Designing a nanobody against a Clostridium TipAS domain

A binder for this site had two kinds of chemistry to satisfy. The target, a TipAS antibiotic-recognition domain-containing protein from Clostridium, offered helices and loops rich in aromatic and aliphatic side chains, mixed with charged ones. Covering the oily groups releases water, but covering a charge without giving it a partner carries a cost.

Target sequence: MCPLLYTNTNNKEKWGDINQETSEIFKGFAELRNSDPGSEEVQELVRRWQKYITDNFYTCTNEILSGLGLMYVEDERFKENLDKNGEGTAKLMAEAIKIYCSK

Starting nanobody: QVQLVESGGGLVQPGGSLRLSCAASGFDSVLISMGWYRQAPGKQRELVARFSIIYGIEYADSVKGRFTISGDNAKNTVYLQMNSLKPEDTAVYYCNALALYLGRRVYTEDYWGQGTQVTVSS

The two are predicted to dock like this:
Amino acid sequence: MCPLLYTNTNNKEKWGDINQETSEIFKGFAELRNSDPGSEEVQELVRRWQKYITDNFYTCTNEILSGLGLMYVEDERFKENLDKNGEGTAKLMAEAIKIYCSK
Amino acid sequence: QVQLVESGGGLVQPGGSLRLSCAASGFDSVLISMGWYRQAPGKQRELVARFSIIYGIEYADSVKGRFTISGDNAKNTVYLQMNSLKPEDTAVYYCNALALYLGRRVYTEDYWGQGTQVTVSS
């Protein structure tokens, strides 16, 4: 298990893209928070989230992704932050990730 | 055993610069956040800068434009470049890491360094 961090670069454009991409993904989950977690639209958001982490942080295996999904509803700091986009966002993400990682 | 070791603190005049480092070692888990908090005498510990999967990159409003968080994955090290320092930046600066443990049970745990003193005075 390798805890990797973002590389030492001073690229302001990349920092802005990171925050914007996470906001877009979380808003997408929030818009679909009452939808089927297994639907194609929701599952595509999970795939996009996994790719985002891999591209910007470290290789996000399904094992890591599954663990993050559990923490989104069990850690109040994460849950509250995600649910600022709409109550139930964290729950949808956790359920959708569970389905995604079971395939 | 998990360790976070801060360095780079010191005494500096207003307008000066310092670069803090925090080296992480001994982790057998996934680090999902690393960052810097500070605590001035008589005040509560506050977030300065954080790099995390969920939050992206966050800065306290009081340091935006003057401080920059960065990292070096090869060294498992996070840095805080502090420029245009003000007396109000005087505090003990703490490195923080949030670890995700994967196994029979999945959980998170916060880790804190011992702190490094930054003093900005004329």

Every structure and outcome here was computed, and none was measured in a lab. Each round tested a pair of binder swaps against the reference, meaning the best design so far. Residues are numbered sequentially along each chain, with no antibody numbering scheme.

Round 1. Asp28Ser + Ile54Leu changed a CDR1 aspartate that grazed target Met1 and a CDR2 isoleucine that lay against target Phe26, Tyr72 and Phe78. The pair was predicted to be neutral and was not kept. Ser28 made no steady contact, while Leu54 traded target Phe26 for Met71. One hydrophobic contact plausibly stood in for another.

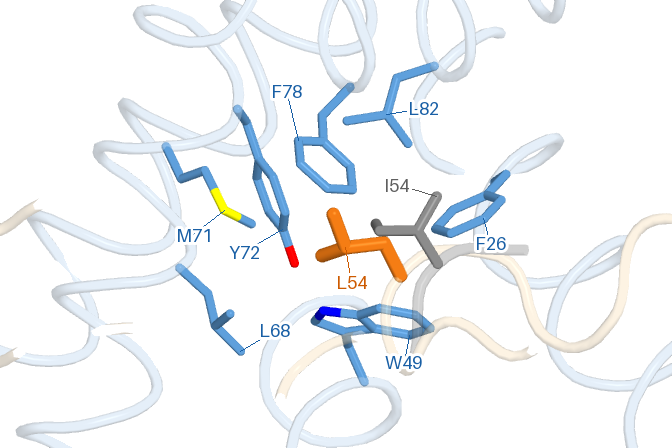
Ile54Leu is shown with the old side chain in gray, the new one in orange, and target residues including Phe26, Met71, Tyr72 and Phe78 in blue. In every panel, a dashed line is a polar contact in that particular model; some don't hold up in repeat predictions, and the text doesn't count them.

Round 2. Ile53Arg + Val106Ile replaced a CDR2 residue resting on target Phe57, Tyr58 and Leu68, and a CDR3 residue on target Gly67 and Leu70. This was expected to hurt badly, and the reference stood. The binder could not be placed with confidence, leaving no contacts to read. A charge pushed into hydrophobic surroundings seemed the likelier cause.

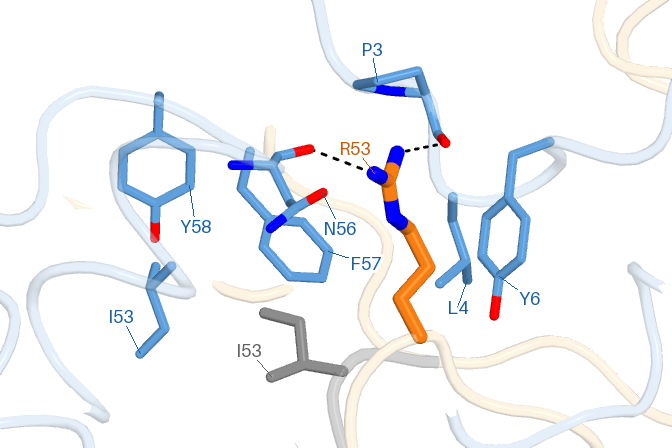
Ile53Arg is shown with target Tyr6, Ile53, Phe57 and Tyr58.

Round 3. Ser29Asn + Ile53Val altered a CDR1 serine that brushed target Met1 and Pro3, along with the same isoleucine on target Phe57, Tyr58 and Leu68. Little change was predicted, so neither swap was retained. Asn29 remained peripheral, and Val53 kept both aromatic partners while exchanging target Leu68 for the target's own Ile53. A slightly smaller hydrophobic group apparently sufficed.

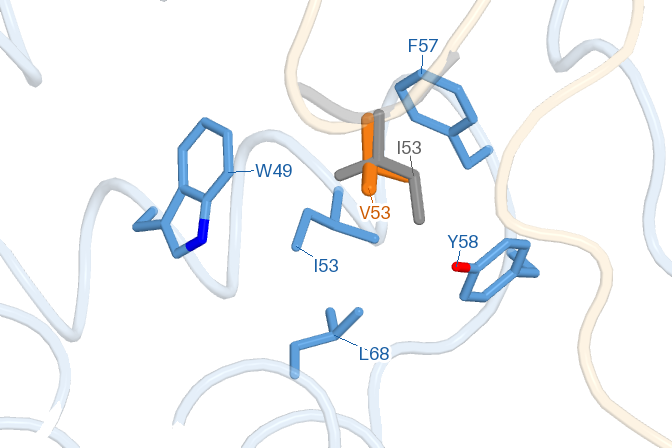
Ile53Val appears among target Trp49, Ile53, Phe57, Tyr58 and Leu68.

Round 4. Ile54Val + Tyr55Gly trimmed two CDR2 neighbors, the first touching target Phe26, Tyr72 and Phe78, the second target Asn81. The swaps were expected to help, and this design became the reference. Although smaller, Val54 kept all three partners and added target Trp49 and Leu82, while Gly55 only skimmed target Asn81. Less bulk and a more flexible backbone may have let the loop settle deeper, though neither swap was tested alone.

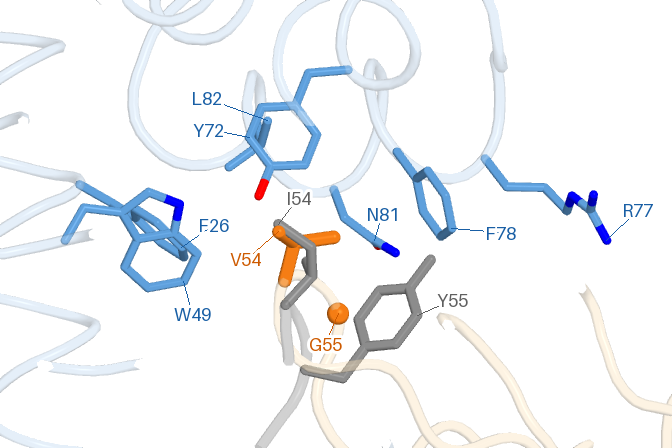
Ile54Val + Tyr55Gly is shown with target Phe26, Trp49, Tyr72, Phe78, Asn81 and Leu82.

Round 5. Leu31Val + Ser52Phe involved two lightly engaged residues, the CDR1 leucine near target Pro3 and Leu4 and the CDR2 serine near target Phe78. Predicted to be deleterious, the pair was dropped. Val31 stayed marginal, and Phe52 met target Arg77, Phe78 and Asn81. However, other binder residues lost contacts with target Cys2, Tyr6 and Thr7, suggesting that the ring was accommodated at the expense of the target's N-terminal loop.

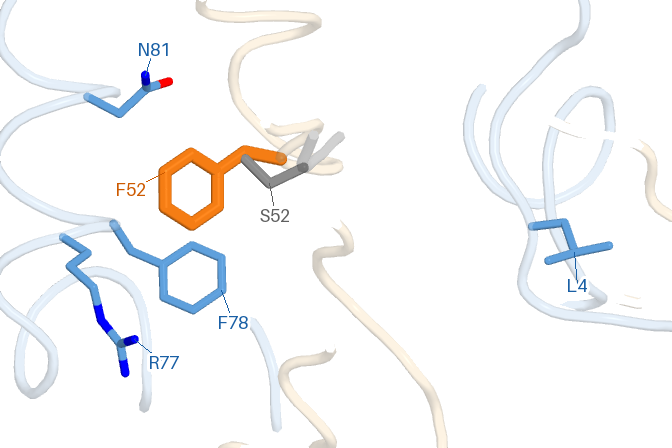
Ser52Phe is drawn with target Arg77, Phe78 and Asn81.

Round 6. Leu98Val + Glu109Ala shortened two CDR3 residues, a leucine against target Phe78 and a glutamate with no steady partner. The combination was predicted to be beneficial and was carried forward. Val98 still touched target Phe78, now joined by binder Ser33 and Ser52, and binder Leu31 settled on target Leu4. The smaller valine may have let its neighbors close in. Ala109 made no steady contact, but removing a charge could also have mattered.

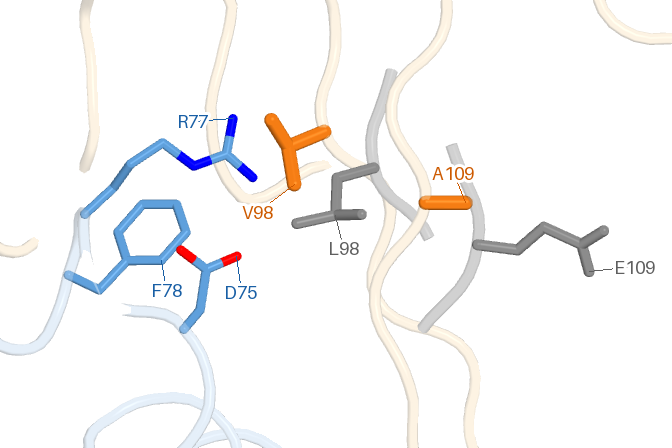
Leu98Val + Glu109Ala is shown with target Asp75, Arg77 and Phe78.

Round 7. Ser33Thr + Phe51Tyr added a methyl to the CDR1 serine on target Phe78 and a hydroxyl to the CDR2 ring on target Leu5, Trp15 and Phe57. The additions were expected to hurt greatly and were discarded. Tyr51 kept those partners and gained target Tyr6, but Thr33 barely reached target Phe78, binder Ser52 lost it, and binder Val54 lost target Phe26. There may have been little room for extra atoms.

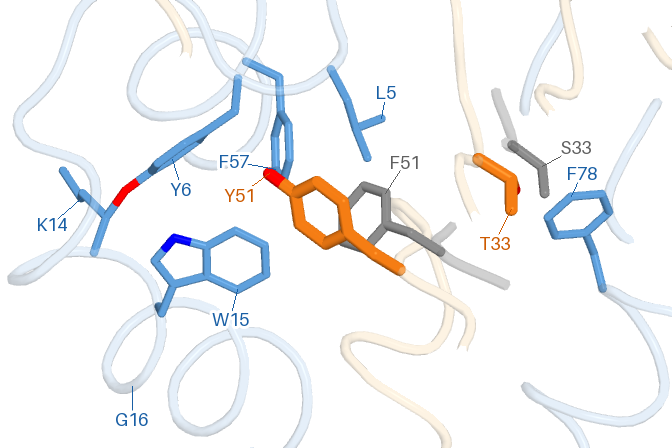
Ser33Thr + Phe51Tyr appears with target Leu5, Tyr6, Trp15, Phe57 and Phe78.

Round 8. Phe51Tyr + Val98Arg again modified the ring on target Leu5, Trp15 and Phe57, this time with the valine on target Phe78. The result was predicted to be strongly deleterious, leaving the reference unchanged. Tyr51 retained only target Phe57. Arg98 formed a salt bridge with target Asp75 but also lay close to the positive target Arg77. Repulsion and lost packing probably outweighed the new ion pair.

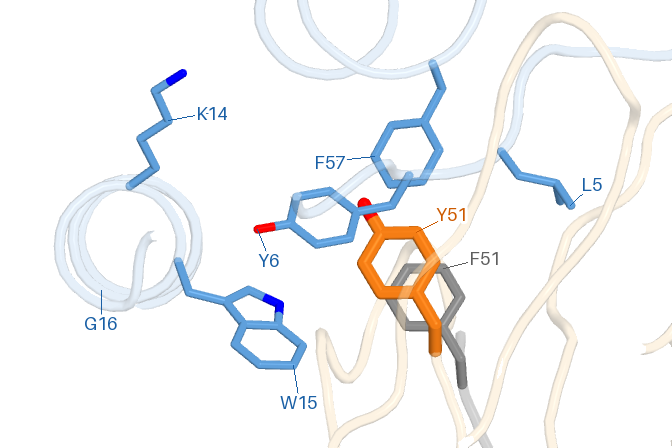
Phe51Tyr is shown with target Leu5, Tyr6, Trp15 and Phe57.

Round 9. Ser29Phe + Gly55Ile enlarged a serine that grazed target Cys2 and Pro3 and a glycine that grazed target Ile18 and Asn81. The pair was expected to hurt and was set aside. Phe29 leaned on target Cys2, and Ile55 on target Phe78 and Asn81, yet binder Val54 lost target Trp49. That contact had arrived together with Gly55, so a large side chain here may have kept the loop from seating.

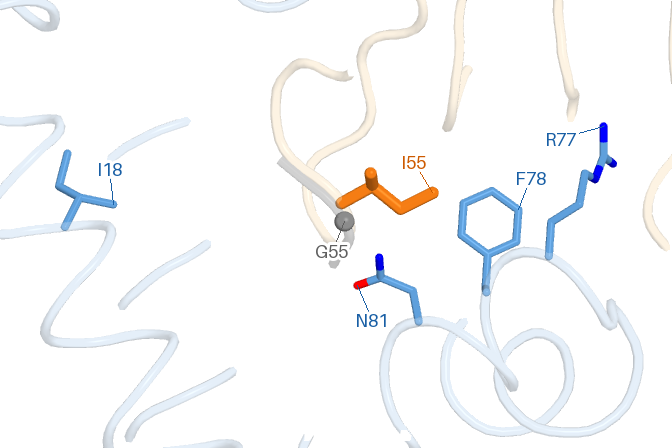
Gly55Ile is drawn with target Ile18, Arg77, Phe78 and Asn81.

Round 10. Arg50Ser + Leu102Phe replaced a CDR2 arginine just within reach of target Arg77 and a CDR3 leucine on target Glu63 and Ile64. These swaps were predicted to be highly deleterious and went no further. Ser50 had no steady partner, Phe102 kept the leucine's contacts, and binder Glu58 gained a salt bridge to target Lys84. The contacts did not explain the result.

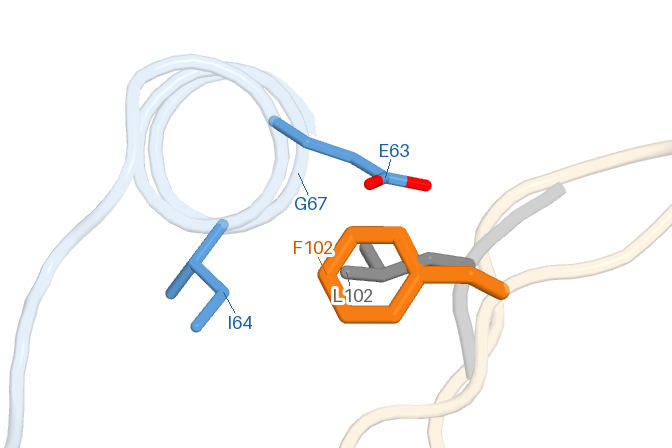
Leu102Phe is shown with target Glu63, Ile64 and Gly67.

Round 11. Phe51Tyr + Ile53Thr put hydroxyls at two CDR2 positions. The phenylalanine touched target Leu5, Trp15 and Phe57, and the isoleucine by now touched target Trp49, Ile53, Phe57 and Tyr58. The change was expected to hurt, so the reference held. Thr53 hydrogen-bonded to target Tyr58 but lost target Trp49 and Ile53, and Tyr51 lost target Leu5. The hydrogen bond apparently did not repay the missing hydrophobic contact.

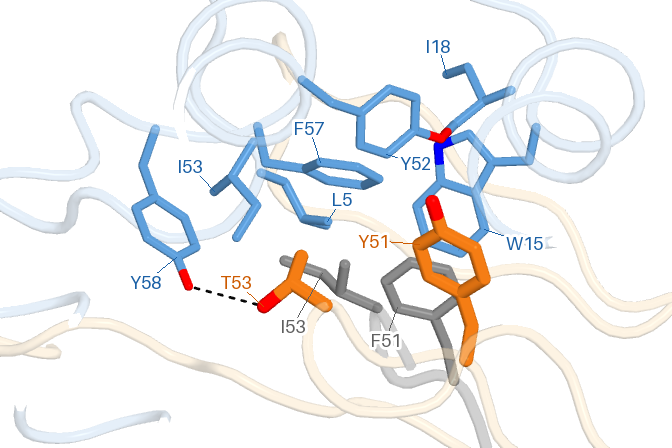
Phe51Tyr + Ile53Thr appears with target Leu5, Trp15, Ile53, Phe57 and Tyr58.

Round 12. Ile32Leu + Arg50Tyr changed a CDR1 isoleucine on target Met71 and Phe78, and the arginine that brushed target Arg77. Predicted to be neutral, the pair was not adopted. Leu32 held only target Phe78, which Tyr50 barely reached. The binder's arginine therefore seemed replaceable, at least by another large residue.

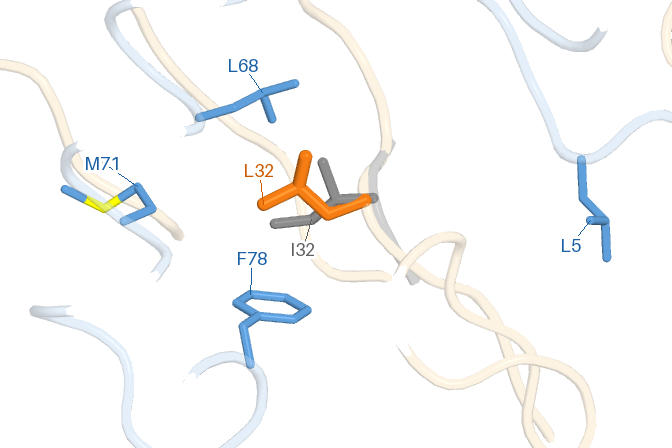
Ile32Leu is drawn with target Leu5, Leu68, Met71 and Phe78.

Round 13. Ile57Arg + Leu102Phe exchanged a CDR2 isoleucine lying on target Trp15 and Gly16, and the leucine on target Glu63 and Ile64. This was predicted to be deleterious and was left behind. Arg57 gave up its packing for a salt bridge to target Asp17, binder Phe51 lost target Phe57, and Phe102 again kept the same partners. The ion pair may have been a poor trade, although Leu102Phe could have shared the blame.

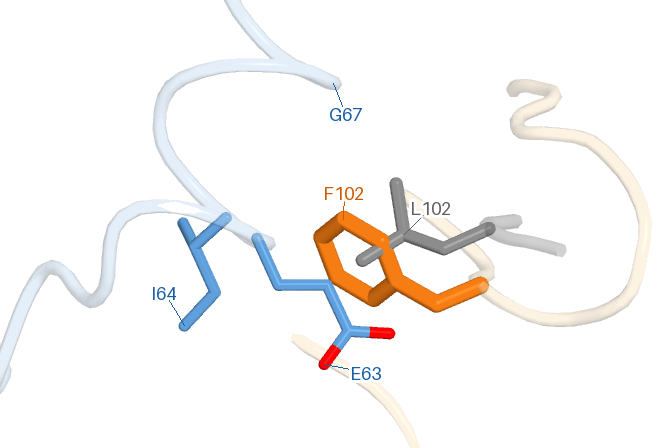
Leu102Phe appears beside target Glu63, Ile64 and Gly67.

Round 14. Ile53Phe + Val54Ile enlarged the isoleucine on target Trp49, Ile53, Phe57 and Tyr58, and the valine among target Phe26, Trp49, Tyr72, Phe78 and Leu82. The extra bulk was expected to hurt severely and was rejected. Phe53 reached target Leu5 and Leu68 but lost Phe57, while Ile54 held only target Tyr72 and Phe78. The loop had probably become too large for its aromatic pocket.

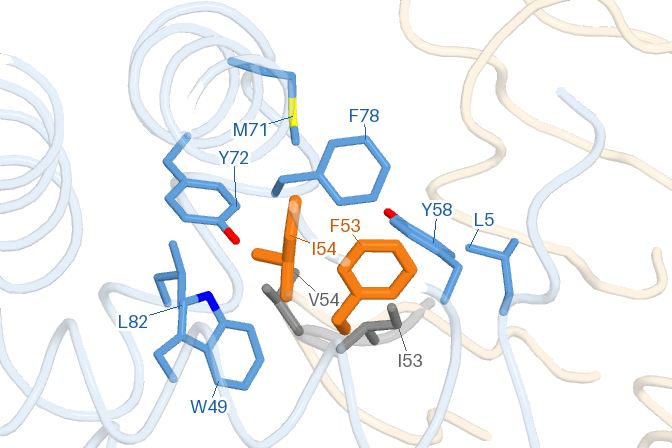
Ile53Phe + Val54Ile is shown with target Trp49, Tyr58, Tyr72, Phe78 and Leu82.

Round 15. Ser33Trp + Gly56Trp placed tryptophans at the serine on target Phe78 and at a CDR2 glycine that skimmed target Ile18. The design was predicted to be strongly deleterious, and the reference stayed. Trp33 hydrogen-bonded to target Asp75, and Trp56 met target Phe26, Phe78, Asn81 and Leu82. But the binder shifted, pulling its Val30 off target Tyr58 and Ile64 and its Phe51 off target Phe57. The big rings likely made their contacts by displacing others.

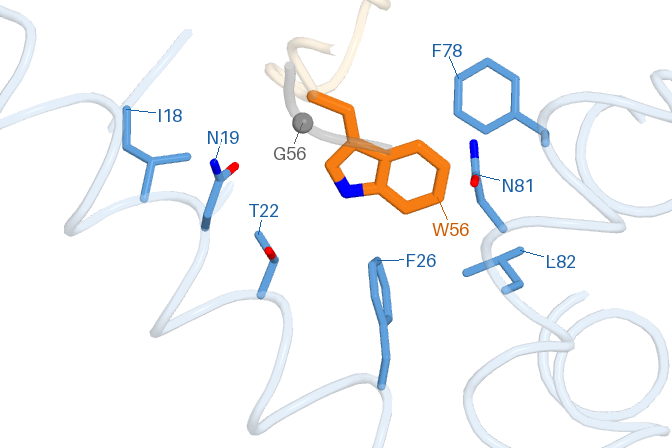
Gly56Trp is drawn with target Ile18, Phe26, Phe78, Asn81 and Leu82.

Round 16. Phe51Gln + Ser52Lys replaced the ring on target Leu5, Trp15 and Phe57 and the serine on target Phe78. Expected to hurt a great deal, both swaps were dropped. Gln51 touched target Leu5 and Tyr6 but neither Trp15 nor Phe57. Lys52 lay on target Phe78, which binder Val54 lost. A flexible amide was probably a poor substitute for an aromatic ring, and the lysine may have added a desolvation cost.

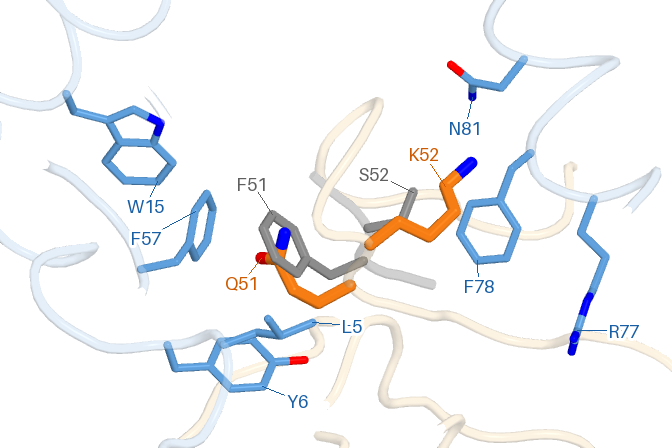
Phe51Gln + Ser52Lys appears with target Leu5, Tyr6, Trp15, Phe57 and Phe78.

Round 17. Phe51Gln + Ile53Phe removed the ring facing target Leu5, Trp15 and Phe57 and installed one at the position facing target Trp49, Ile53, Phe57 and Tyr58. The rearrangement was predicted to be very deleterious and was not kept. Gln51 held only target Trp15, and both Phe53 and binder Val54 lost target Trp49. A ring further along the loop apparently could not do the original ring's job.

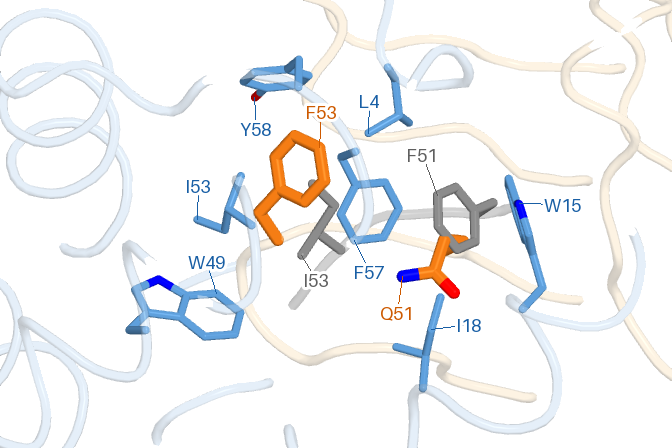
Phe51Gln + Ile53Phe is shown with target Leu4, Trp15, Trp49, Phe57 and Tyr58.

Round 18. Ser29Gly + Leu31Phe changed two CDR1 residues, a serine that brushed target Cys2 and Pro3 and a leucine on target Leu4. The pair was expected to help and entered the reference. Gly29 had no steady partner, while Phe31 made a backbone hydrogen bond to target Tyr58. Because that bond did not use the new ring, the benefit may have come from a change in loop shape, to which either swap could have contributed.

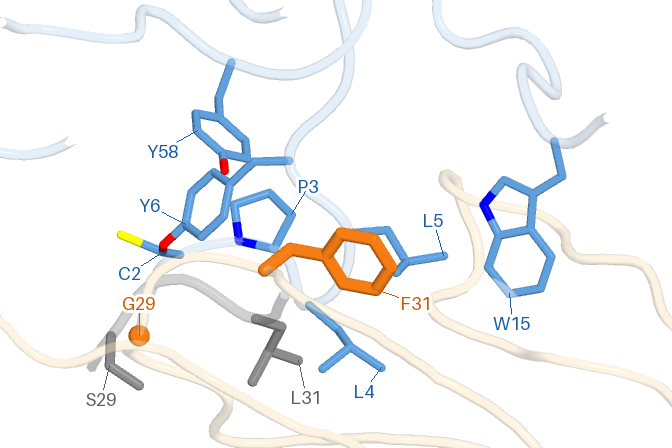
Ser29Gly + Leu31Phe is drawn with target Cys2, Pro3, Leu4 and Tyr58.

Round 19. Val54Ile + Val98Leu restored two starting residues, replacing the valine among target Phe26, Trp49, Tyr72, Phe78 and Leu82 and the valine on target Phe78. The reversal was predicted to be strongly deleterious, so both valines stayed. The binder moved on the target, with Ile54 keeping only target Phe26 and Phe78, and Leu98 still on the latter. One extra carbon at each position was seemingly enough to disturb the fit.

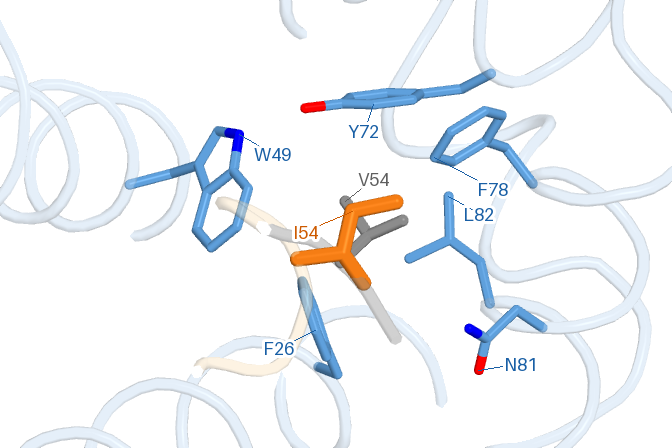
Val54Ile appears among target Phe26, Trp49, Tyr72, Phe78 and Leu82.

The best design overall came from round 18 and carried Ser29Gly + Leu31Phe + Ile54Val + Tyr55Gly + Leu98Val + Glu109Ala. Together, these swaps were expected to help greatly relative to the start, and the interface was modelled with confidence.

Final nanobody: QVQLVESGGGLVQPGGSLRLSCAASGFDGVFISMGWYRQAPGKQRELVARFSIVGGIEYADSVKGRFTISGDNAKNTVYLQMNSLKPEDTAVYYCNAVALYLGRRVYTADYWGQGTQVTVSS

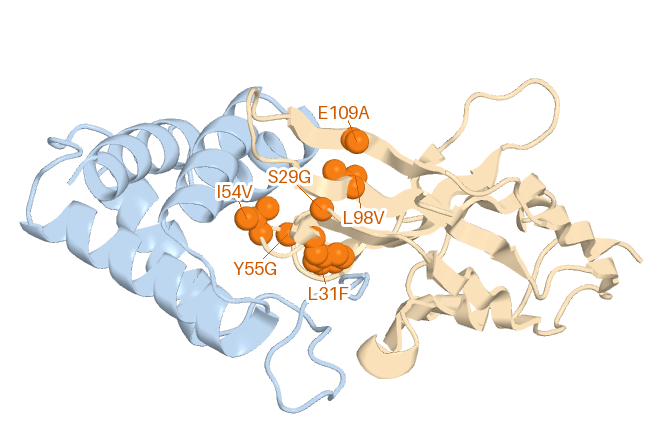
The whole final complex is shown with the target in pale blue, the binder in pale orange, and side chains that differ from the start as orange spheres.

The predictions favored a closely fitted hydrophobic CDR2 at the heart of the interface. That meant phenylalanine at binder position 51 against target Trp15 and Phe57, and a branched aliphatic residue at 53 against target Phe57 and Tyr58. It also meant valine at 54, with glycine next door, reaching target Phe26, Trp49, Tyr72, Phe78 and Leu82, and isoleucine at 57 on target Trp15.

Around target Phe78, the favored binder residues were small ones: Ser33, Ser52 and Val98. In CDR1, Gly29 with Phe31 went with a backbone hydrogen bond to target Tyr58. Binder Leu100, Leu102 and Val106 covered the target helix from Glu63 to Leu70, while binder Glu58 and Asp110 paired with target Lys84 and Arg77, although those salt bridges were never tested directly.

The predictions disfavored designs that put polar or charged groups at binder positions 51, 53 and 57, or added bulk at 33, 52 through 56, 98 and 102. Since swaps always came in pairs, these remain inferences about individual positions. Across the rounds, a new salt bridge or a larger ring generally failed to compensate for disturbing the existing fit against the target's aromatic residues.